Mutating an antibody Fv against a PadR-domain protein

The target, a viral protein with a PadR transcription regulator N-terminal domain, has the sequence: MRLIPQDWRELSALERDVLVGFAAHDEPTTTYQIYTEVNPEKDPNSVYKPARKLKEKGYLEQVAEGDENYEGDPVQITDKGRDLVKQAVVDPALKVK

The starting antibody Fv has the sequences: VH: QVQLQQSGPELVRPGASVKMSCKASGYTFTRYGMHWVKQRPGQALEWIGMIRTRDGKATLNQKFRGKATLNVDKSSNTAYMQLSSLTSEDSAVYYCARDNFTIDYWGQGTTLTVSS VL: DIQMTQSPASLSASVGETVTITCRASENIGGRLTWYQQKQGKSPQLLVYNTNLLEEGVPSRFSGSGSGTQFSLKINSLQPEDFGGYFCQHMRRSSSTFGGGTKLEVK

Predicted structure:
Amino acid sequence: MRLIPQDWRELSALERDVLVGFAAHDEPTTTYQIYTEVNPEKDPNSVYKPARKLKEKGYLEQVAEGDENYEGDPVQITDKGRDLVKQAVVDPALKVK
Amino acid sequence: QVQLQQSGPELVRPGASVKMSCKASGYTFTRYGMHWVKQRPGQALEWIGMIRTRDGKATLNQKFRGKATLNVDKSSNTAYMQLSSLTSEDSAVYYCARDNFTIDYWGQGTTLTVSS
Amino acid sequence: DIQMTQSPASLSASVGETVTITCRASENIGGRLTWYQQKQGKSPQLLVYNTNLLEEGVPSRFSGSGSGTQFSLKINSLQPEDFGGYFCQHMRRSSSTFGGGTKLEVK
């Protein structure tokens, strides 16, 4: 048994940050919103590749809700993703310095 | 290892219907939507619609309403498209393609020939 | 209904040249623009998404740029395998439109 899950160790640093960002939301949100919270000093597109990898691994899912527009579909963390964050993070309420 | 294997060529008469398939492998089928795209010889690609594989909800291009019907079978990881009231205008190659924030993988195409 | 106007329709170039293909949207589409390569007799392959993100495995000689209504795909130092068809696409939640395509031919 490991203290840090192997699945967490296999994520990149940005993938971990993005997944934690989605875990902080109880409702679907956009990759742009997560970008502003996680990586605002970089290109807004920087979180799309991590998001696609997290979706591939079953930690995120797209949902088709809300009015039609040319922005992406809303995204939310899955139960699998939320469980991984809980296993890997000692206290989700801890502030990162 | 993502693969989208489409059904074989179809030769049909005008007025008939055809149902073609797209079998997915190498990934979790219900995590990705499926697009369908038409390409006539020497012409641009034309979007038919997309179906969400997790719940079967489809969105169609207005041009194809009444022409195309999209379905999925989650137990076999297969998407289906039926085309009805076929005319020579429907002769084309039809692609299925996986949705992943954009289209990232395409099937090999199914050739439909509508001939009297 | 959004129209995607792609130019040129055909382009001749030699190995080692740099070429640019453009795509214009009839209205502002933000950055949601995708580029595909389609070789004759083959299905399309993803090159660039969200205007400037290279798909994994795509050579770095490909690059995308643009915003709003004007978008470009640039291919530096053409290789023999780069000749073929190229298409842009804009995709919304409930609709998608492809450009008319560009045929890139060896000179």

The site spans a helical stretch of the target from N45 to E56, rich in basic residues, and a neighboring strand and acidic loop from Q62 to D73. Heavy-chain CDR-H3 and light-chain CDR-L2 face the helical stretch, while CDR-H2 and CDR-L3 reach the strand and loop. Residues are numbered sequentially along each chain, not by an antibody scheme.

All structures and binding effects here, however plausible, are computed rather than measured. Each design is built on and compared with the template, the best design so far.

We begin with light-chain I29V, in CDR-L1, where the isoleucine has no steady target contact. The variant is predicted to engage the target about as strongly as the template does. The smaller valine only grazes target Y70, so little seems to change, and the template stays.

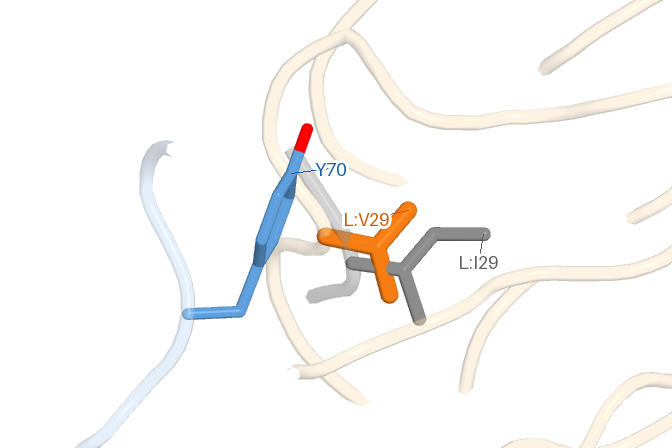
Light-chain I29V is shown near target Y70, with the old side chain gray, the new one orange and target residues blue. These views use one predicted model apiece and draw its polar contacts as dashes; a bond that most other predictions lack is treated as absent in the text.

Heavy-chain Y32F removes the hydroxyl from a CDR-H1 ring that rests on target K55. With this mutation, binding is likely to be better. The phenylalanine packs against both target K55 and E56, and heavy-chain R98 gains a salt bridge to that glutamate, though light-chain Y49 loses a hydrogen bond to target R52. Without its hydroxyl, the ring may settle more snugly against the helix. This design becomes the template.

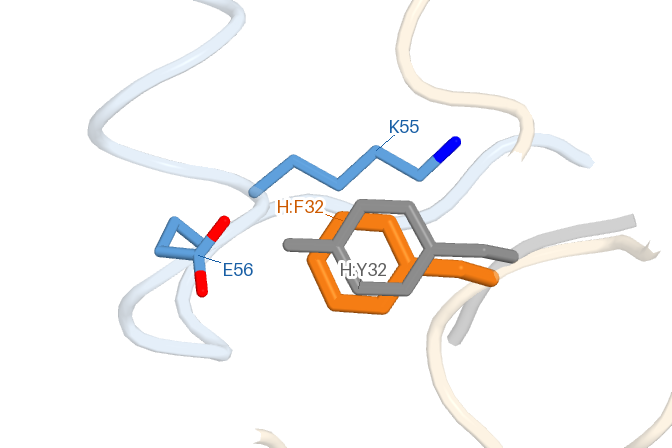
Heavy-chain Y32F is shown with target K55 and E56.

The next design combines heavy-chain N100E with light-chain I29F and L53H. Originally, N100 packs against target R52 and hydrogen-bonds to it through its backbone, I29 brushes target Y70, and L53 lies against target N45. Together they make for a far worse predicted binder. No reliable pose emerges, so contacts cannot explain the loss or single out a mutation. None is kept.

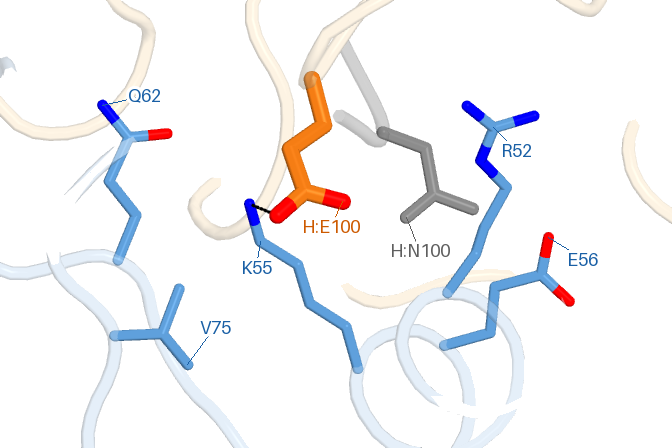
Heavy-chain N100E is shown with target R52, K55, E56, Q62 and V75.

Light-chain S94Y enlarges a CDR-L3 serine that has no consistent contact. It is likely to be neutral for binding. The tyrosine hydrogen-bonds to the backbone of target A64 and leans on target E68, but contacts at an exposed edge may only repay the water they displace. The template is unchanged.

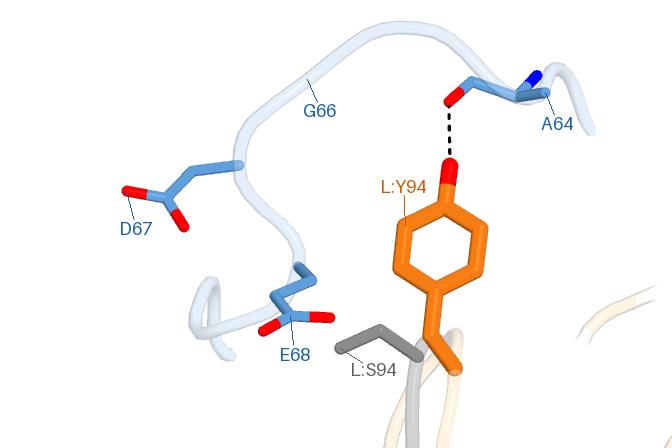
Light-chain S94Y is shown with target A64, G66, D67 and E68.

Heavy-chain D99E lengthens a CDR-H3 acid that forms a salt bridge with target K55. Our model suggests that it greatly enhances recognition of the target. Surprisingly, the bridge disappears, and the glutamate only skims target K55, Q62 and E65. Neighboring heavy-chain N100 gains a hydrogen bond to the backbone of target R52, while light-chain E56 loses its bridge to target K53. CDR-H3 may be better seated, but these contacts hardly explain so large a gain. D99E joins the template.

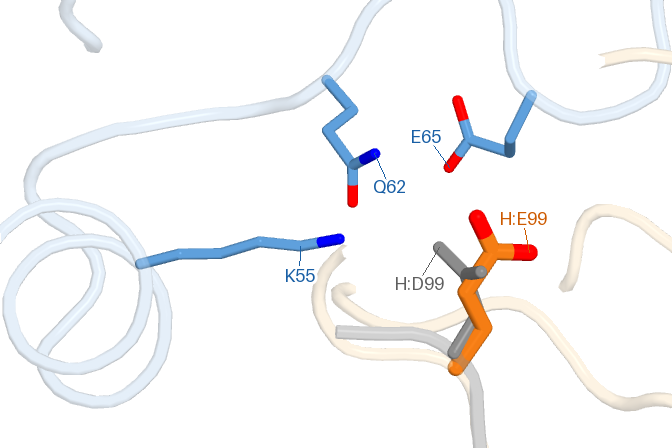
Heavy-chain D99E is shown with target K55, Q62 and E65.

Heavy-chain F101M now comes with light-chain N52D and L54P. F101 nestles among target A51, R52, K55, Q62 and V75, N52 hydrogen-bonds to target N45, and the L54 backbone bonds to target K49. This variant is predicted to engage the target less strongly than the template. Both light-chain hydrogen bonds survive, but the methionine touches only target Y48, A51 and R52. A flexible chain may fill the pocket less well than a ring, although the mutation is not tested alone. The design is dropped.

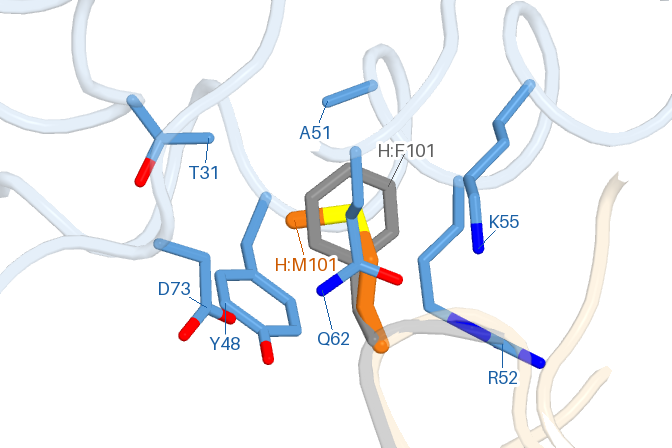
Heavy-chain F101M is shown with target T31, Y48, A51, R52, K55, Q62 and D73.

Light-chain N52D and L54P return, paired with heavy-chain T102V, whose threonine lightly touches target R52. If these three are made, binding is likely to be better. The valine still only grazes that arginine, the aspartate keeps the bond to target N45, and the proline merely brushes target K49. Elsewhere, heavy-chain R52 gains a hydrogen bond to the backbone of target E65. Proline may stiffen CDR-L2 and an acid may suit the basic helix, but no single mutation can be credited. All three enter the template, and the result strengthens the suspicion that F101M caused the previous loss.

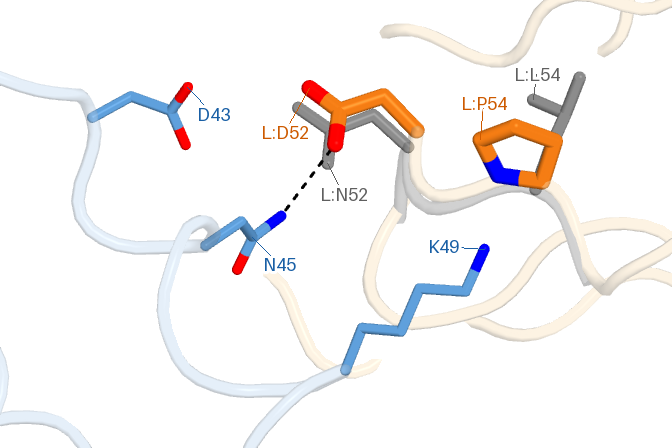
Light-chain N52D and L54P are shown with target D43, N45 and K49.

Heavy-chain D104I replaces a CDR-H3 aspartate that forms a salt bridge with target R52 and lies near the like charge of target E56. It makes for a much worse predicted binder. The isoleucine scarcely reaches the arginine, and CDR-H2 loses contacts with target E65. The bridge probably outweighs the nearby repulsion, since a largely enclosed arginine needs its charge balanced. The aspartate stays.

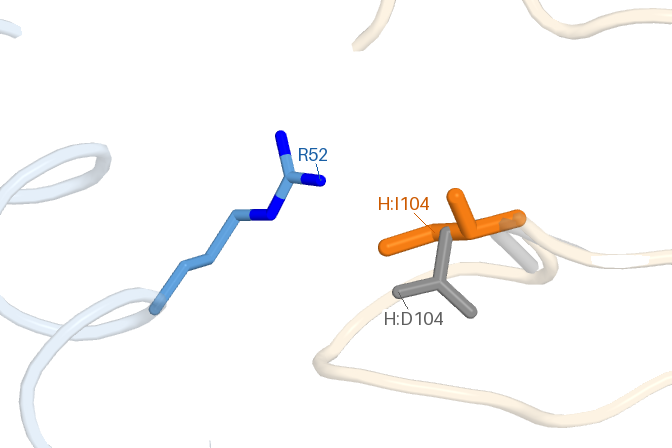
Heavy-chain D104I is shown with target R52.

Heavy-chain R31I alters a CDR-H1 arginine that packs against target G58 and hydrogen-bonds to its backbone. It is likely to be highly detrimental to binding. The isoleucine rests on target K55 instead, and heavy-chain M50, R52 and R54 all lose contacts with target E65. The arginine's long, polar reach may hold this side of the Fv in register, so it remains.

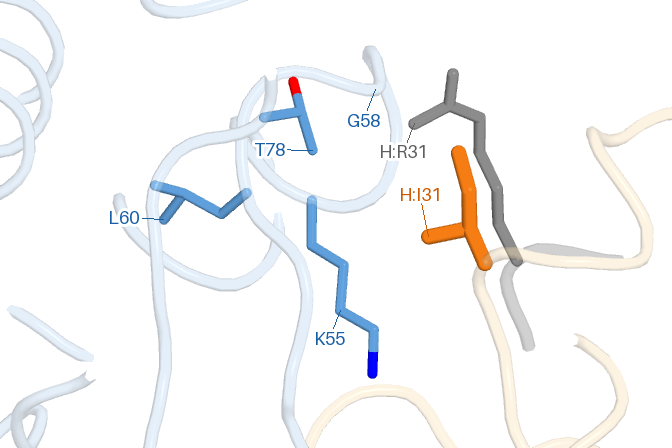
Heavy-chain R31I is shown with target K55, G58, L60 and T78.

Light-chain R93E reverses a charge in CDR-L3. The arginine lies along target A64, Y70, G72 and D73, with a salt bridge to D73 and a backbone-to-backbone hydrogen bond to G66. Our model suggests little effect on recognition. The glutamate keeps the backbone bond and much of the packing, and hydrogen-bonds to the backbone of target G72 and D73. Fit along the loop seems to matter more here than charge. The template stands.

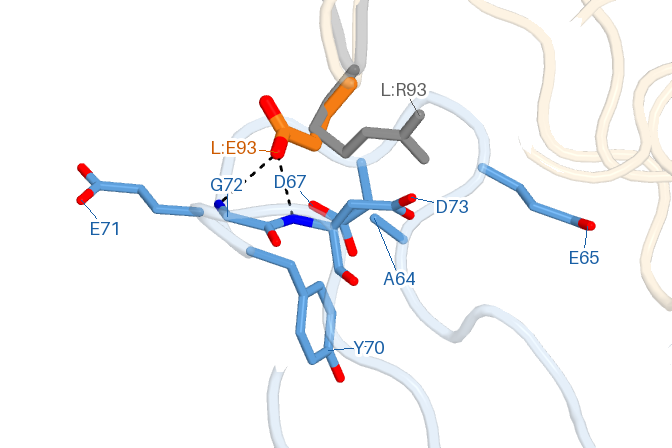
Light-chain R93E is shown with target A64, E65, D67, Y70, E71, G72 and D73.

Light-chain Y49Q changes a framework tyrosine that lies against target R52. The variant is predicted to bind less strongly than the template. The glutamine hydrogen-bonds to that arginine and packs against target Y48, while light-chain L53 shifts from target N45 to Y48. An aromatic face probably supports the arginine better than a hydrogen bond does, and the tyrosine is retained.

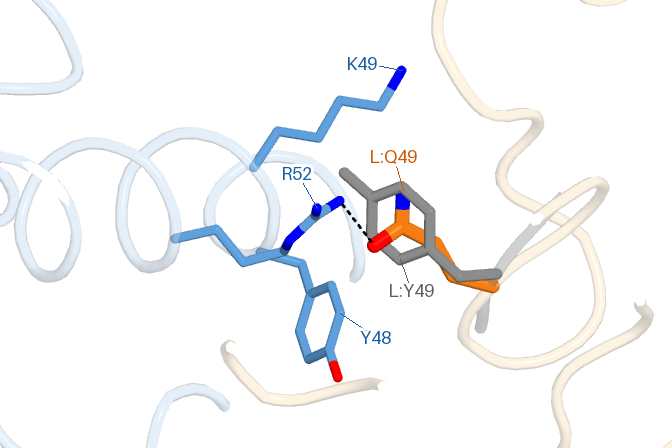
Light-chain Y49Q is shown with target Y48, K49 and R52.

Heavy-chain F32Y, R98L and N100F come together next. F32 covers target K55 and E56, R98 forms a salt bridge with target E56, and N100 makes two hydrogen bonds with target R52. With these mutations, binding is likely to be far poorer. The model finds no dependable pose. Undoing Y32F and removing polar partners could each contribute, but their effects cannot be separated. All are discarded.

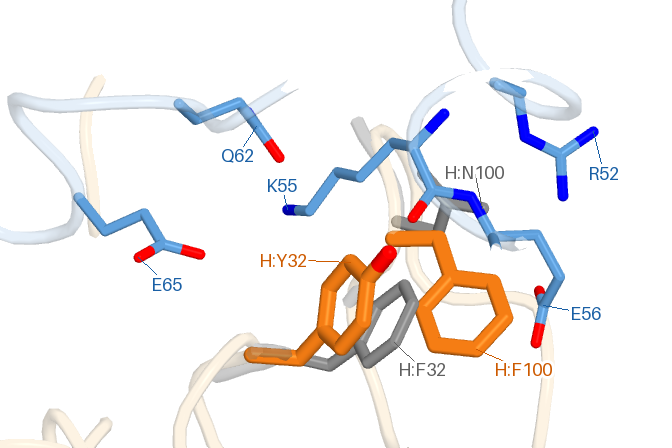
Heavy-chain N100F and F32Y are shown with target R52, K55, E56, Q62 and E65, with the variant laid onto the earlier design's pose.

Heavy-chain Y27F takes the hydroxyl from a CDR-H1 tyrosine that just reaches target E56. It makes for an essentially unchanged predicted binder. The phenylalanine's contact is equally faint, suggesting that the hydroxyl contributes little. The template is kept.

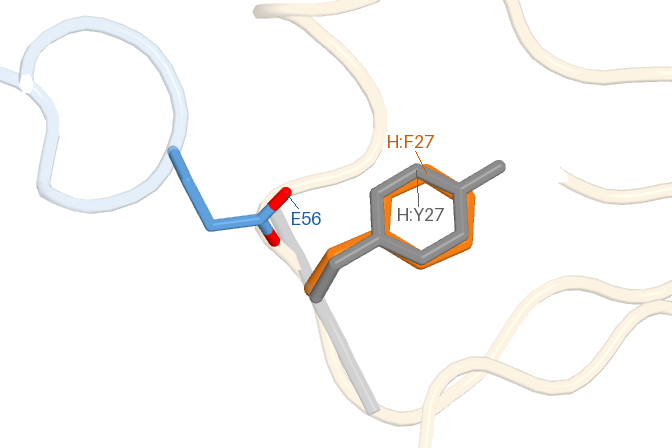
Heavy-chain Y27F is shown with target E56.

Heavy-chain F101D puts an acid in place of the ring held among target A51, R52, K55, Q62 and V75. It is likely to be severely detrimental to binding. The aspartate packs only against target R52, and CDR-H2 loses its bonds to target E65 and G66. Despite the basic residues around it, this pocket seems to need nonpolar bulk, so F101 stays.

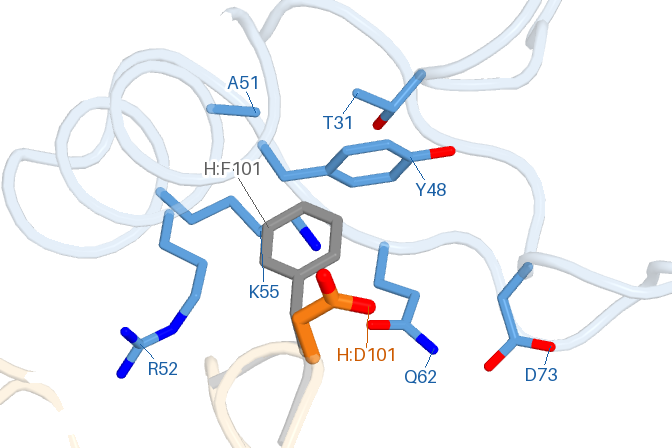
Heavy-chain F101D is shown with target T31, Y48, A51, R52, K55, Q62 and D73.

Another design joins heavy-chain R52M with light-chain R32N and S94F. Heavy-chain R52 hydrogen-bonds to the backbone of target E65, while light-chain R32 grazes target D73 and S94 rests on target E68. Our model suggests that the combination hinders recognition. The methionine packs against target A64, the phenylalanine barely reaches it, and the asparagine has no steady contact. CDR-H2 loses its hold on target E65 and G66, a plausible cause, though no mutation is isolated. The design is set aside.

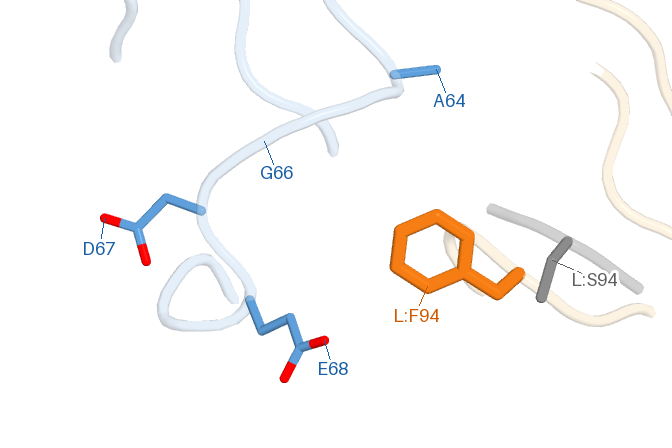
Light-chain S94F is shown with target A64, G66, D67 and E68.

Light-chain R32H changes only the CDR-L1 arginine that grazes target D73. The variant is predicted to engage the target about as strongly as the template. The histidine brushes target Y48 instead, so one marginal contact apparently replaces another, and the mutation is not adopted.

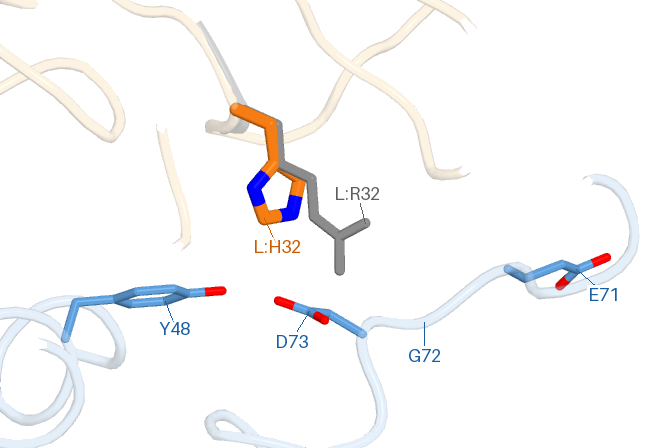
Light-chain R32H is shown with target Y48, E71, G72 and D73.

The best design overall carries heavy-chain Y32F, D99E and T102V and light-chain N52D and L54P. It has a confidently modelled interface and is predicted to bind far better than the starting Fv. Its sequences are: VH: QVQLQQSGPELVRPGASVKMSCKASGYTFTRFGMHWVKQRPGQALEWIGMIRTRDGKATLNQKFRGKATLNVDKSSNTAYMQLSSLTSEDSAVYYCARENFVIDYWGQGTTLTVSS VL: DIQMTQSPASLSASVGETVTITCRASENIGGRLTWYQQKQGKSPQLLVYNTDLPEEGVPSRFSGSGSGTQFSLKINSLQPEDFGGYFCQHMRRSSSTFGGGTKLEVK

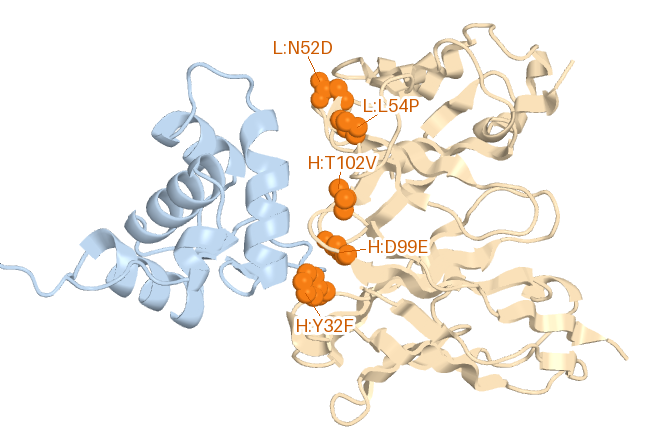
The final complex is shown with the target pale blue, the binder pale orange and side chains that differ from the start as orange spheres.

Against this target, the predictions favor an aromatic ring at heavy-chain 101, filling the pocket between the helix and target Q62 and V75. They favor surrounding target R52 with an acid at heavy-chain 104 and an aromatic face at light-chain 49, alongside hydrogen bonds from heavy-chain N100. In the heavy chain, they also prefer arginine at 31, phenylalanine over tyrosine at 32, and glutamate over aspartate at 99. Heavy-chain T102V with light-chain N52D and L54P is supported only as a set.

The CDR-H2 contacts with target E65 and G66 and the heavy-chain R98 bridge to target E56 look worth preserving, on less direct evidence. Heavy-chain 27 and light-chain 29, 32, 93 and 94 each tolerate the single mutation tried, without predicted gain. Above all, the predictions argue against putting a small acid in the pocket or trading the charged anchors at heavy-chain 31 and 104 for hydrophobic side chains.